# Editing an antibody against a Bradyrhizobium protease domain

The target is a ubiquitin-like protease family domain protein from Bradyrhizobium: MADFLFLPVNDASATDLNRRGSHWSFLLVDRRVRGRLVAYHYDSVLGYNDRFAATIAERVGANLQDAPISQQRNEYDCGVFVVDGTRALVSRLAAGPQPDLNLRNLVVDRRAL

The starting binder is an antibody Fv, heavy chain then light chain: VH: QVQLVQSGGGVVQPGRSLKLSCLASGYDSNLYNANWVKQRPGRGLEWIGRINLAKGELHYNQDFKDRFTISRDKSKNTLYLQMNSLRPEDTAVYYCARLRYMRLNDWGQGTLVTVSS VL: DIQMTQSPSTLSASVGDRVTITCKASENSDGFRSWYQQKPGKAPKLLIYGTSSLHTGVPSRFSGSGSGTDFTLTISSLQPDDFATYYCGQTDDDSDTFGQGTKVEVK

Modelled complex:
Amino acid sequence: MADFLFLPVNDASATDLNRRGSHWSFLLVDRRVRGRLVAYHYDSVLGYNDRFAATIAERVGANLQDAPISQQRNEYDCGVFVVDGTRALVSRLAAGPQPDLNLRNLVVDRRAL
Amino acid sequence: QVQLVQSGGGVVQPGRSLKLSCLASGYDSNLYNANWVKQRPGRGLEWIGRINLAKGELHYNQDFKDRFTISRDKSKNTLYLQMNSLRPEDTAVYYCARLRYMRLNDWGQGTLVTVSS
Amino acid sequence: DIQMTQSPSTLSASVGDRVTITCKASENSDGFRSWYQQKPGKAPKLLIYGTSSLHTGVPSRFSGSGSGTDFTLTISSLQPDDFATYYCGQTDDDSDTFGQGTKVEVK
Repeated sequence: MADFLFLPVNDASATDLNRRGSHWSFLLVDRRVRGRLVAYHYDSVLGYNDRFAATIAERVGANLQDAPISQQRNEYDCGVFVVDGTRALVSRLAAGPQPDLNLRNLVVDRRAL
Repeated sequence: QVQLVQSGGGVVQPGRSLKLSCLASGYDSNLYNANWVKQRPGRGLEWIGRINLAKGELHYNQDFKDRFTISRDKSKNTLYLQMNSLRPEDTAVYYCARLRYMRLNDWGQGTLVTVSS
Repeated sequence: DIQMTQSPSTLSASVGDRVTITCKASENSDGFRSWYQQKPGKAPKLLIYGTSSLHTGVPSRFSGSGSGTDFTLTISSLQPDDFATYYCGQTDDDSDTFGQGTKVEVK
């Protein structure tokens, strides 16, 4: 079983079919301590996906924490932040025993996708 | 570690207006979902409304919608409650509160408003 | 609109007692359930969120549980610092609702 789980978060509602998702964020769930799951929420528009992140964290039984990530300046780059943020975290998790989970200085590159 | 510092209260006569302020400061001082809550003396908590800053949405308790207006000055990181046509039953402590991850994590110290002739 | 009904309204207890406060929502919803503590002259503070999760710094003697329309706050062994008023709350996208409060006072 993997020690870390990446979960996408979207603002789509299963009960309100008139509202489609317009924003993506993600959770990094640290499962290394059984019974003490921690979910780090990375949202490039602060506060936007709070409800949906809280729902997922409750369902997986994880303690939800806000995680630092650089903030997008436009209305359409959230997917790039998810991809580049995930890519950065995967690299750090592979590199050592104490990965830096802080993405405050994340630089996103739409063309590198 | 946000600090919510309130101001703007006082004693006013019935029928007058008052504008309350709530300044967010400190580390991670963004107002995500900023709320106003009323508490009459010796009574419980009553939600007035909120502004969702990420989505630009306003929501009100219907009991307050006709007389109270929530607004925000983004450049000053300040939440406002405009209260019009004040009545004696509006005498209360008013709290601002920040909602994160679907709970009211951070509260201001409260502002007393007294409506009396 | 959802209404939250707490019981009891007032509870007299001694240090060491197990205290249970209940809250009933007027209808079942997917809202988030919380508990708040308030002492005289102070702002409320968050104790429990998401029905059963402890907020940072809250002692482990506090616990929450519930399902459907019914949920509870339990204090397993009451301490002197726990004499206060407790409010249940529910957060939805477009509203927050509070119970009427339960005052826990010295027996």

The site spans a helical stretch from D50 to E58, strand residues H41 and N63 to D66, and loop residues including L46, G47, P68, I69 and R104. Binder residues carry the prefix H: (heavy) or L: (light), and unprefixed residues belong to the target. Numbering runs sequentially along each chain, not by an antibody scheme.

Every structure and binding outcome here is computed, not measured. Each variant is compared with the parent sequence, the best design so far.

1. Given H:N30H/H:Y101R, predicted binding drops sharply. In the parent, H:N30 grazes L46, while H:Y101 in CDR-H3 hydrogen-bonds to H41, D66 and the D50 backbone or side chain through its own main chain in the last case, and rests against A53 and L64. Arginine may fit this ring-holding spot poorly despite the nearby acids, but the variant has no reliable pose to inspect.

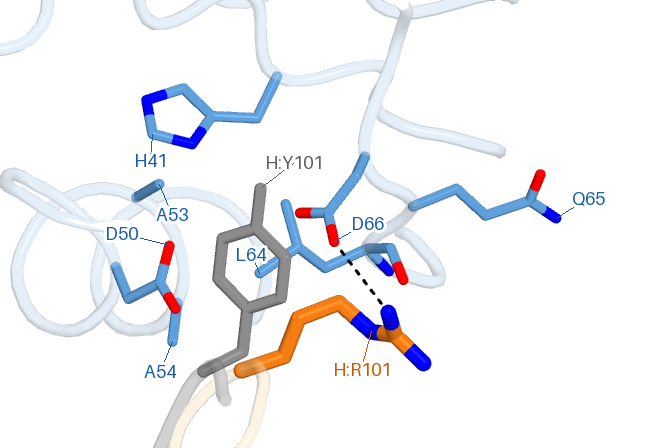
H:Y101R beside H41, D50, L64 and D66, with the old side chain gray, the new one orange and target residues blue. Each close-up shows one of several predicted models, with close polar atoms joined by dashes; a bond that most other predictions lack is treated as absent in the text.

2. With H:Y32W/H:M102H applied, binding is expected to be greatly reduced. H:Y32 in CDR-H1 lies against L46, and H:M102 in CDR-H3 against R51. Either a bulkier ring or the loss of a flexible, nonpolar chain could be responsible, as the complex no longer settles into a trustworthy arrangement.

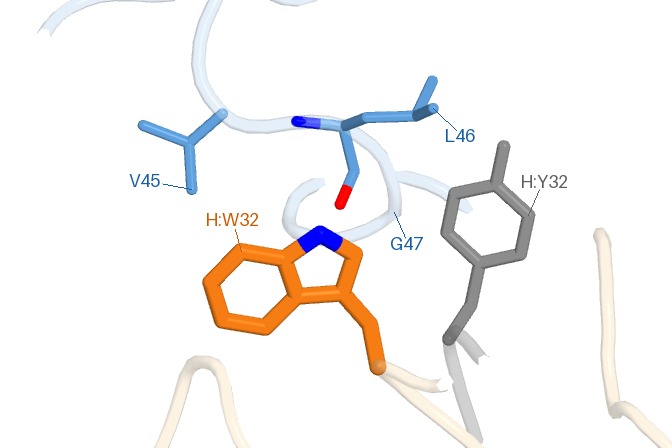
H:Y32W near V45, L46 and G47.

3. H:Y32D/L:D30R is predicted to be a strongly affinity-reducing change. It puts a charge where tyrosine meets the oily L46, and reverses the charge of a CDR-L1 residue that forms a salt bridge with R51. Both look unfavorable, though the binder's placement is too uncertain to confirm either.

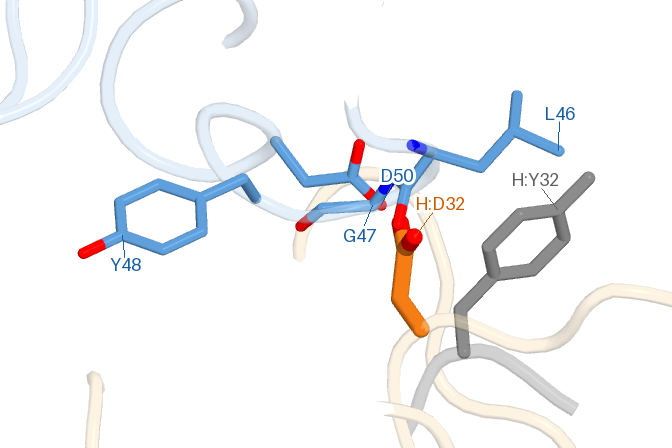
H:Y32D, laid onto the parent's pose, near L46, G47, Y48 and D50.

4. The modelled grip of H:Y101H/L:Y49H tightens. The smaller H:H101 keeps the hydrogen bond to H41, trades the one to D66 for one to D50, and still nestles against L64 and D66. Framework residue L:Y49 only brushes N63, whereas L:H49 hydrogen-bonds to it and leans on L64. H:R103 also gains a bond to the L64 backbone. Compact polar rings seem to suit this strand, and both edits enter the parent sequence.

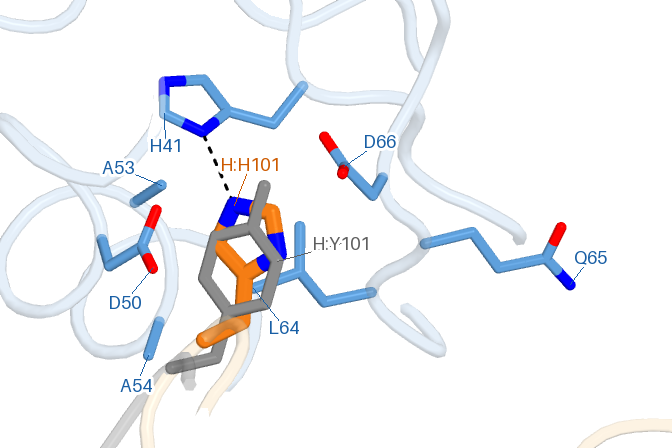
H:Y101H among H41, D50, L64 and D66.

5. If H:D28Q/H:N52I were made, predicted binding would improve. H:D28 in CDR-H1 has no steady partner, and in the starting design it sits near the like-charged D66. Neutral, longer glutamine reaches L46 and hydrogen-bonds to the I69 backbone. H:52 in CDR-H2 makes no lasting contact before or after, so glutamine is the likelier contributor. Both edits carry forward.

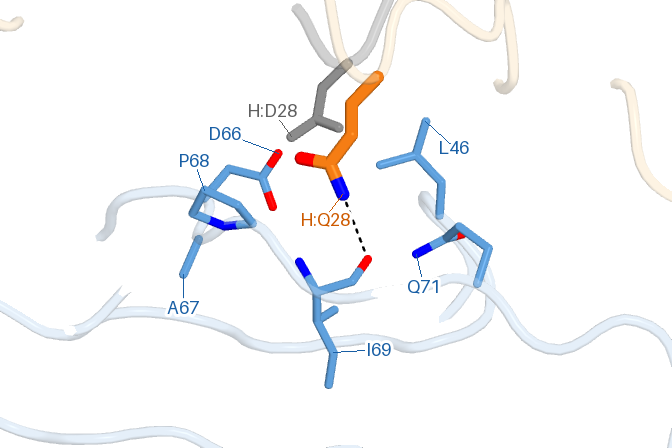
H:D28Q near L46, D66 and I69.

6. Given the two reversions H:Q28D/L:H49Y, computed binding falls steeply. Aspartate gives up L46 and I69 and lands near D66, where repulsion is likely. Tyrosine bonds to the L64 backbone instead of N63, and CDR-L2 residues L:S53 and L:L54 lose N63 too.

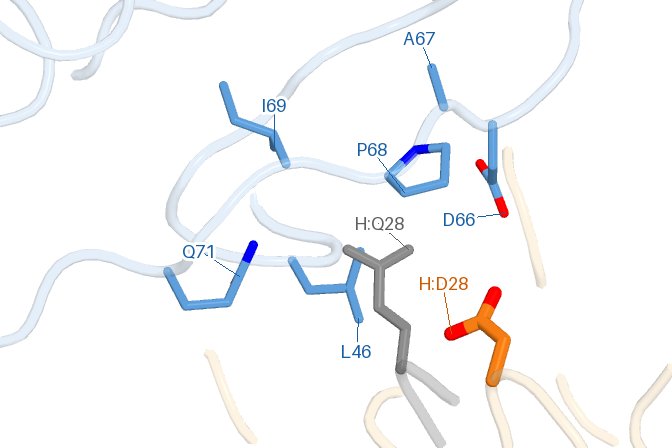
H:Q28D near L46, D66 and I69.

7. With L:F32Y/L:S53I applied, predicted binding is much reduced. L:F32 in CDR-L1 lies on A54 and T55 of the helix, but tyrosine only skims A54. L:I53 still touches N63, yet L:H49 loses its hydrogen bond there. The added hydroxyl and the branched neighbor may each disturb a close fit.

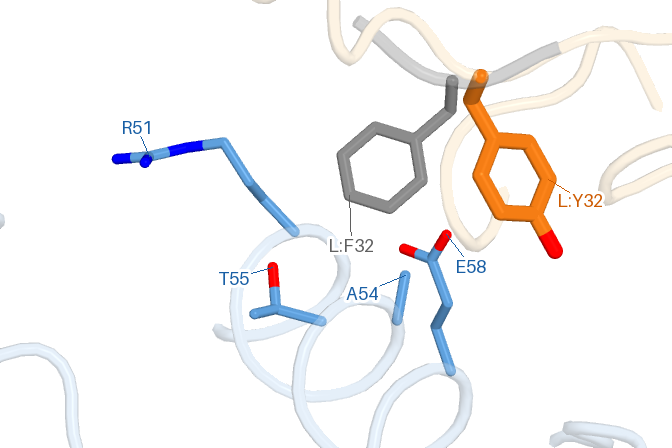
L:F32Y beside A54, T55 and E58.

8. H:R103I/L:L54S is modelled as a strongly affinity-reducing change. Isoleucine cannot replace the CDR-H3 arginine's hydrogen bond to the L64 backbone, and L:54 loses its main-chain bond to N63. Farther off, H:Q28 lets go of I69, suggesting that the disturbance spreads beyond the strand.

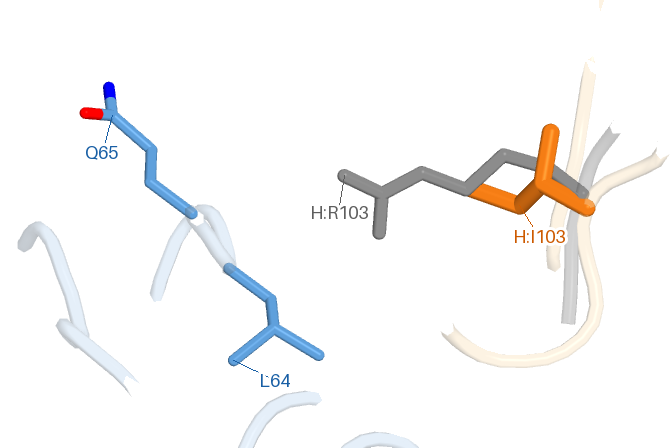
H:R103I near L64 and Q65.

9. The predicted grip of H:R103K/L:T51S loosens. Lysine keeps the positive charge but loses the L64 bond, and L:51 in CDR-L2 gives up a faint contact with E58. H:H101 gains a bond to D66, evidently without compensating. Arginine's reach and hydrogen-bonding geometry may matter more than charge alone.

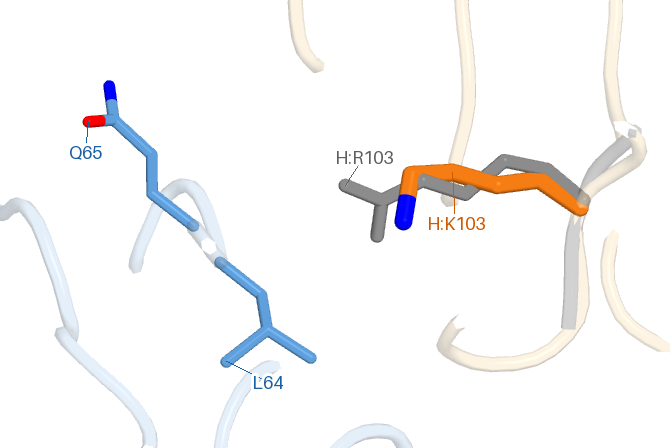
H:R103K near L64 and Q65.

10. If H:R100L/H:M102F were made, modelled binding would be badly compromised. H:R100 in CDR-H3 forms salt bridges with D50 and D66, which leucine cannot do. Phenylalanine puts a rigid ring where methionine fits against R51 and A54. No dependable pose emerges, so the blame cannot be divided.

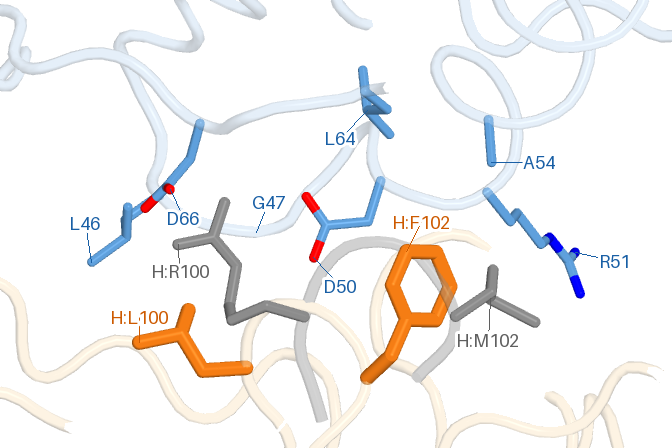
H:R100L/H:M102F near L46, D50, R51, A54 and D66.

11. Given H:H101L/L:S53A, predicted binding stays about level. Leucine loses histidine's side-chain hydrogen bonds but keeps the backbone bond to D50 and sits against D50, L64, Q65 and D66. L:A53 touches N63 as serine does. Filling the space at H:101 may count for as much as polar bonding. The parent sequence stays.

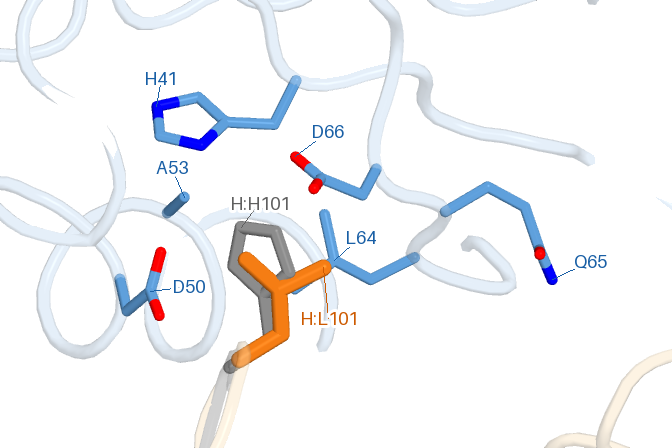
H:H101L among H41, D50, L64, Q65 and D66.

12. With H:N105S/L:H49Y applied, binding is expected to be reduced. H:105 in CDR-H3 has no steady target contact in either form. As in variant 6, L:Y49 bonds to the L64 backbone while L:49, L:S53 and L:L54 all part from N63. The repeat suggests that histidine helps seat this part of the light chain.

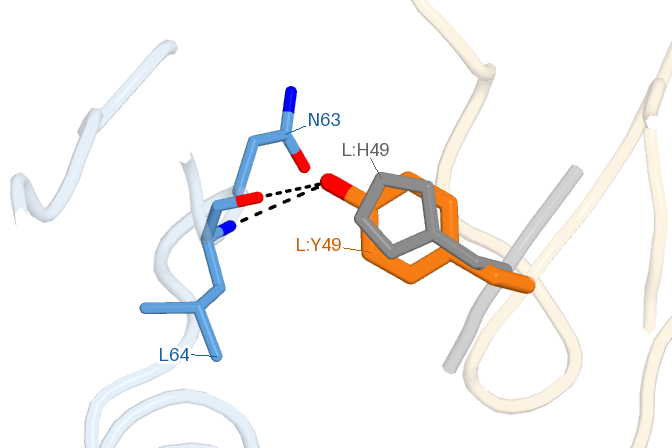
L:H49Y beside N63 and L64.

13. H:R100H/L:D93Y is computed to be a strongly affinity-reducing change. Histidine offers a hydrogen bond to D66 in place of the salt bridges to D50 and D66. In CDR-L3, tyrosine still touches R51 but cannot pair with its charge. The binder shifts and loses bonds to H41 and I69, so these charge pairs probably help position it.

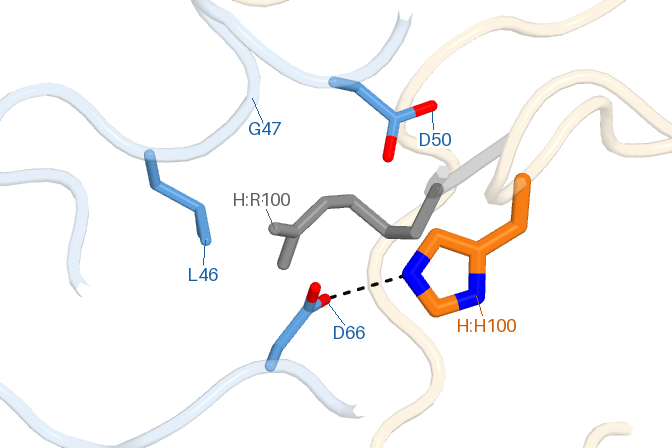
H:R100H near L46, D50 and D66.

14. The modelled grip of L:D30H/L:F32Y loosens. L:D30 no longer has a steady partner in this parent, and histidine finds none. L:Y32 keeps A54 but loses T55, as it does in variant 7, which hints that this helix face prefers a ring without a hydroxyl.

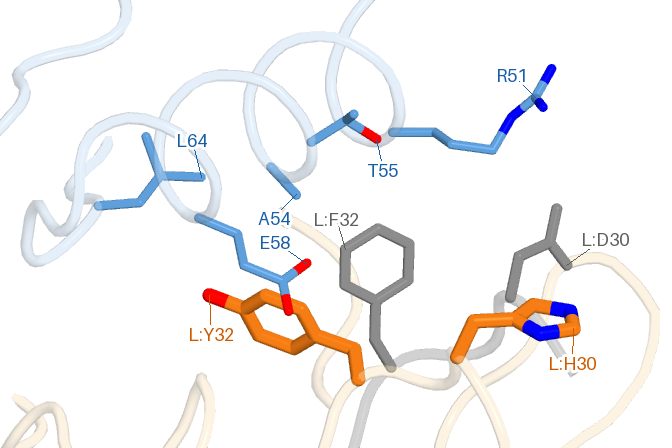
L:D30H/L:F32Y near R51, A54, T55 and E58.

15. If H:N30I/H:Y32T were made, predicted binding would improve. Isoleucine turns asparagine's glancing contact with L46 into real packing. H:Y32 lies on G47 and Y48 in this parent, while the smaller threonine settles on L46 and G47. Two compact, branched side chains plausibly enclose the leucine better, and both join the parent sequence.

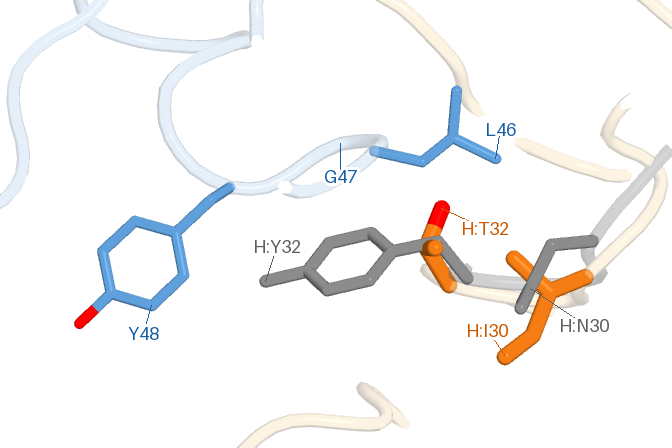
H:N30I/H:Y32T beside L46, G47 and Y48.

16. Given H:K55Y/H:M102N, computed binding drops heavily. H:K55 in CDR-H2 hardly reaches D16, whereas tyrosine rests on Y48 and bonds to its backbone. H:N102 still meets R51 and A54, but L:H49 loses its packing on L64, and L:D93 its packing on R51. A polar amide may suit the helix less than methionine, though the contacts do not fully explain so large a loss.

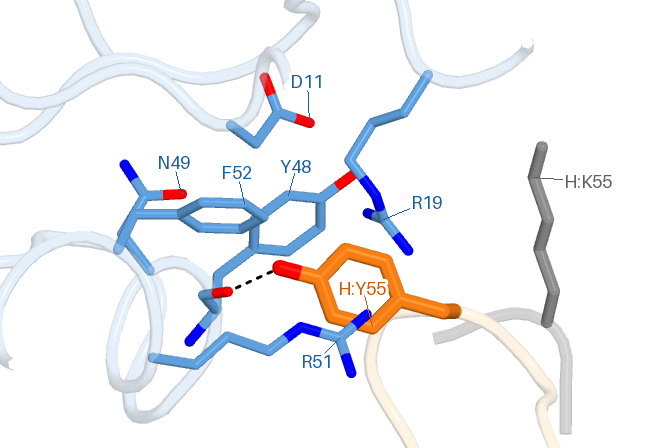
H:K55Y, with the old binder laid onto the new pose, near R19, Y48 and N49.

17. With H:I30W/H:H101Q applied, predicted binding is reduced. Glutamine keeps all of histidine's contacts and adds a hydrogen bond to D66, while tryptophan makes only marginal contact with L46. The lost isoleucine packing is the more visible suspect, although the two edits are not tested separately.

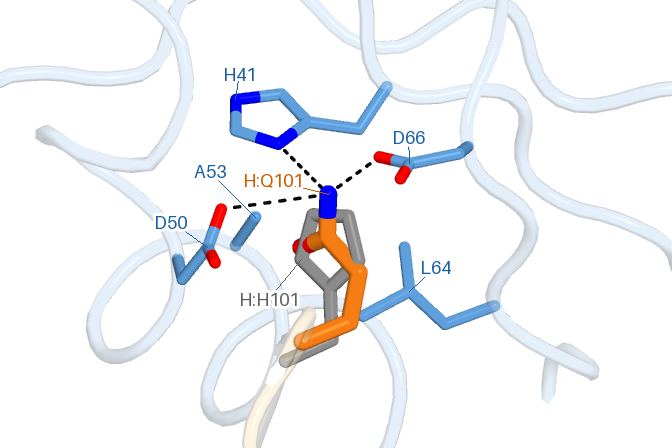
H:H101Q among H41, D50, L64 and D66.

The best design is variant 15, which carries H:D28Q/H:N30I/H:Y32T/H:N52I/H:Y101H/L:Y49H. It has a confidently modelled interface and is predicted to bind far better than the start.

Its sequence is: VH: QVQLVQSGGGVVQPGRSLKLSCLASGYQSILTNANWVKQRPGRGLEWIGRIILAKGELHYNQDFKDRFTISRDKSKNTLYLQMNSLRPEDTAVYYCARLRHMRLNDWGQGTLVTVSS VL: DIQMTQSPSTLSASVGDRVTITCKASENSDGFRSWYQQKPGKAPKLLIHGTSSLHTGVPSRFSGSGSGTDFTLTISSLQPDDFATYYCGQTDDDSDTFGQGTKVEVK

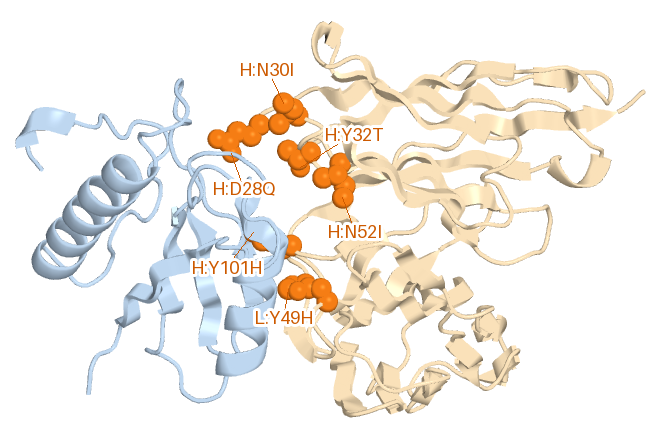
The final complex, with the target pale blue, the binder pale orange and side chains that differ from the start as orange spheres.

So what does this target want? Because edits come in pairs, preferences at single positions are inferences. At the center, the predictions favor arginine at H:100 to bridge D50 and D66, a medium-sized histidine or leucine at H:101, and flexible, nonpolar methionine at H:102 against R51 and A54.

Around L46, they favor compact branched residues, H:I30 and H:T32, with neutral H:Q28 reaching the I69 backbone and H:Y27 resting on P68 and R104. Along the strand, they favor H:R103 bonding to L64, and L:H49, a small L:53 and L:L54 holding N63. On the helix, L:F32 covers A54, T55 and E58, while acidic L:D93 pairs with R51.

The predictions argue against an acid at H:28 or H:32, tryptophan at H:30 or H:32, arginine at H:101, and tyrosine at L:32 or L:49. They also discourage replacing H:R100, H:M102 or H:R103, even when the substitute looks conservative.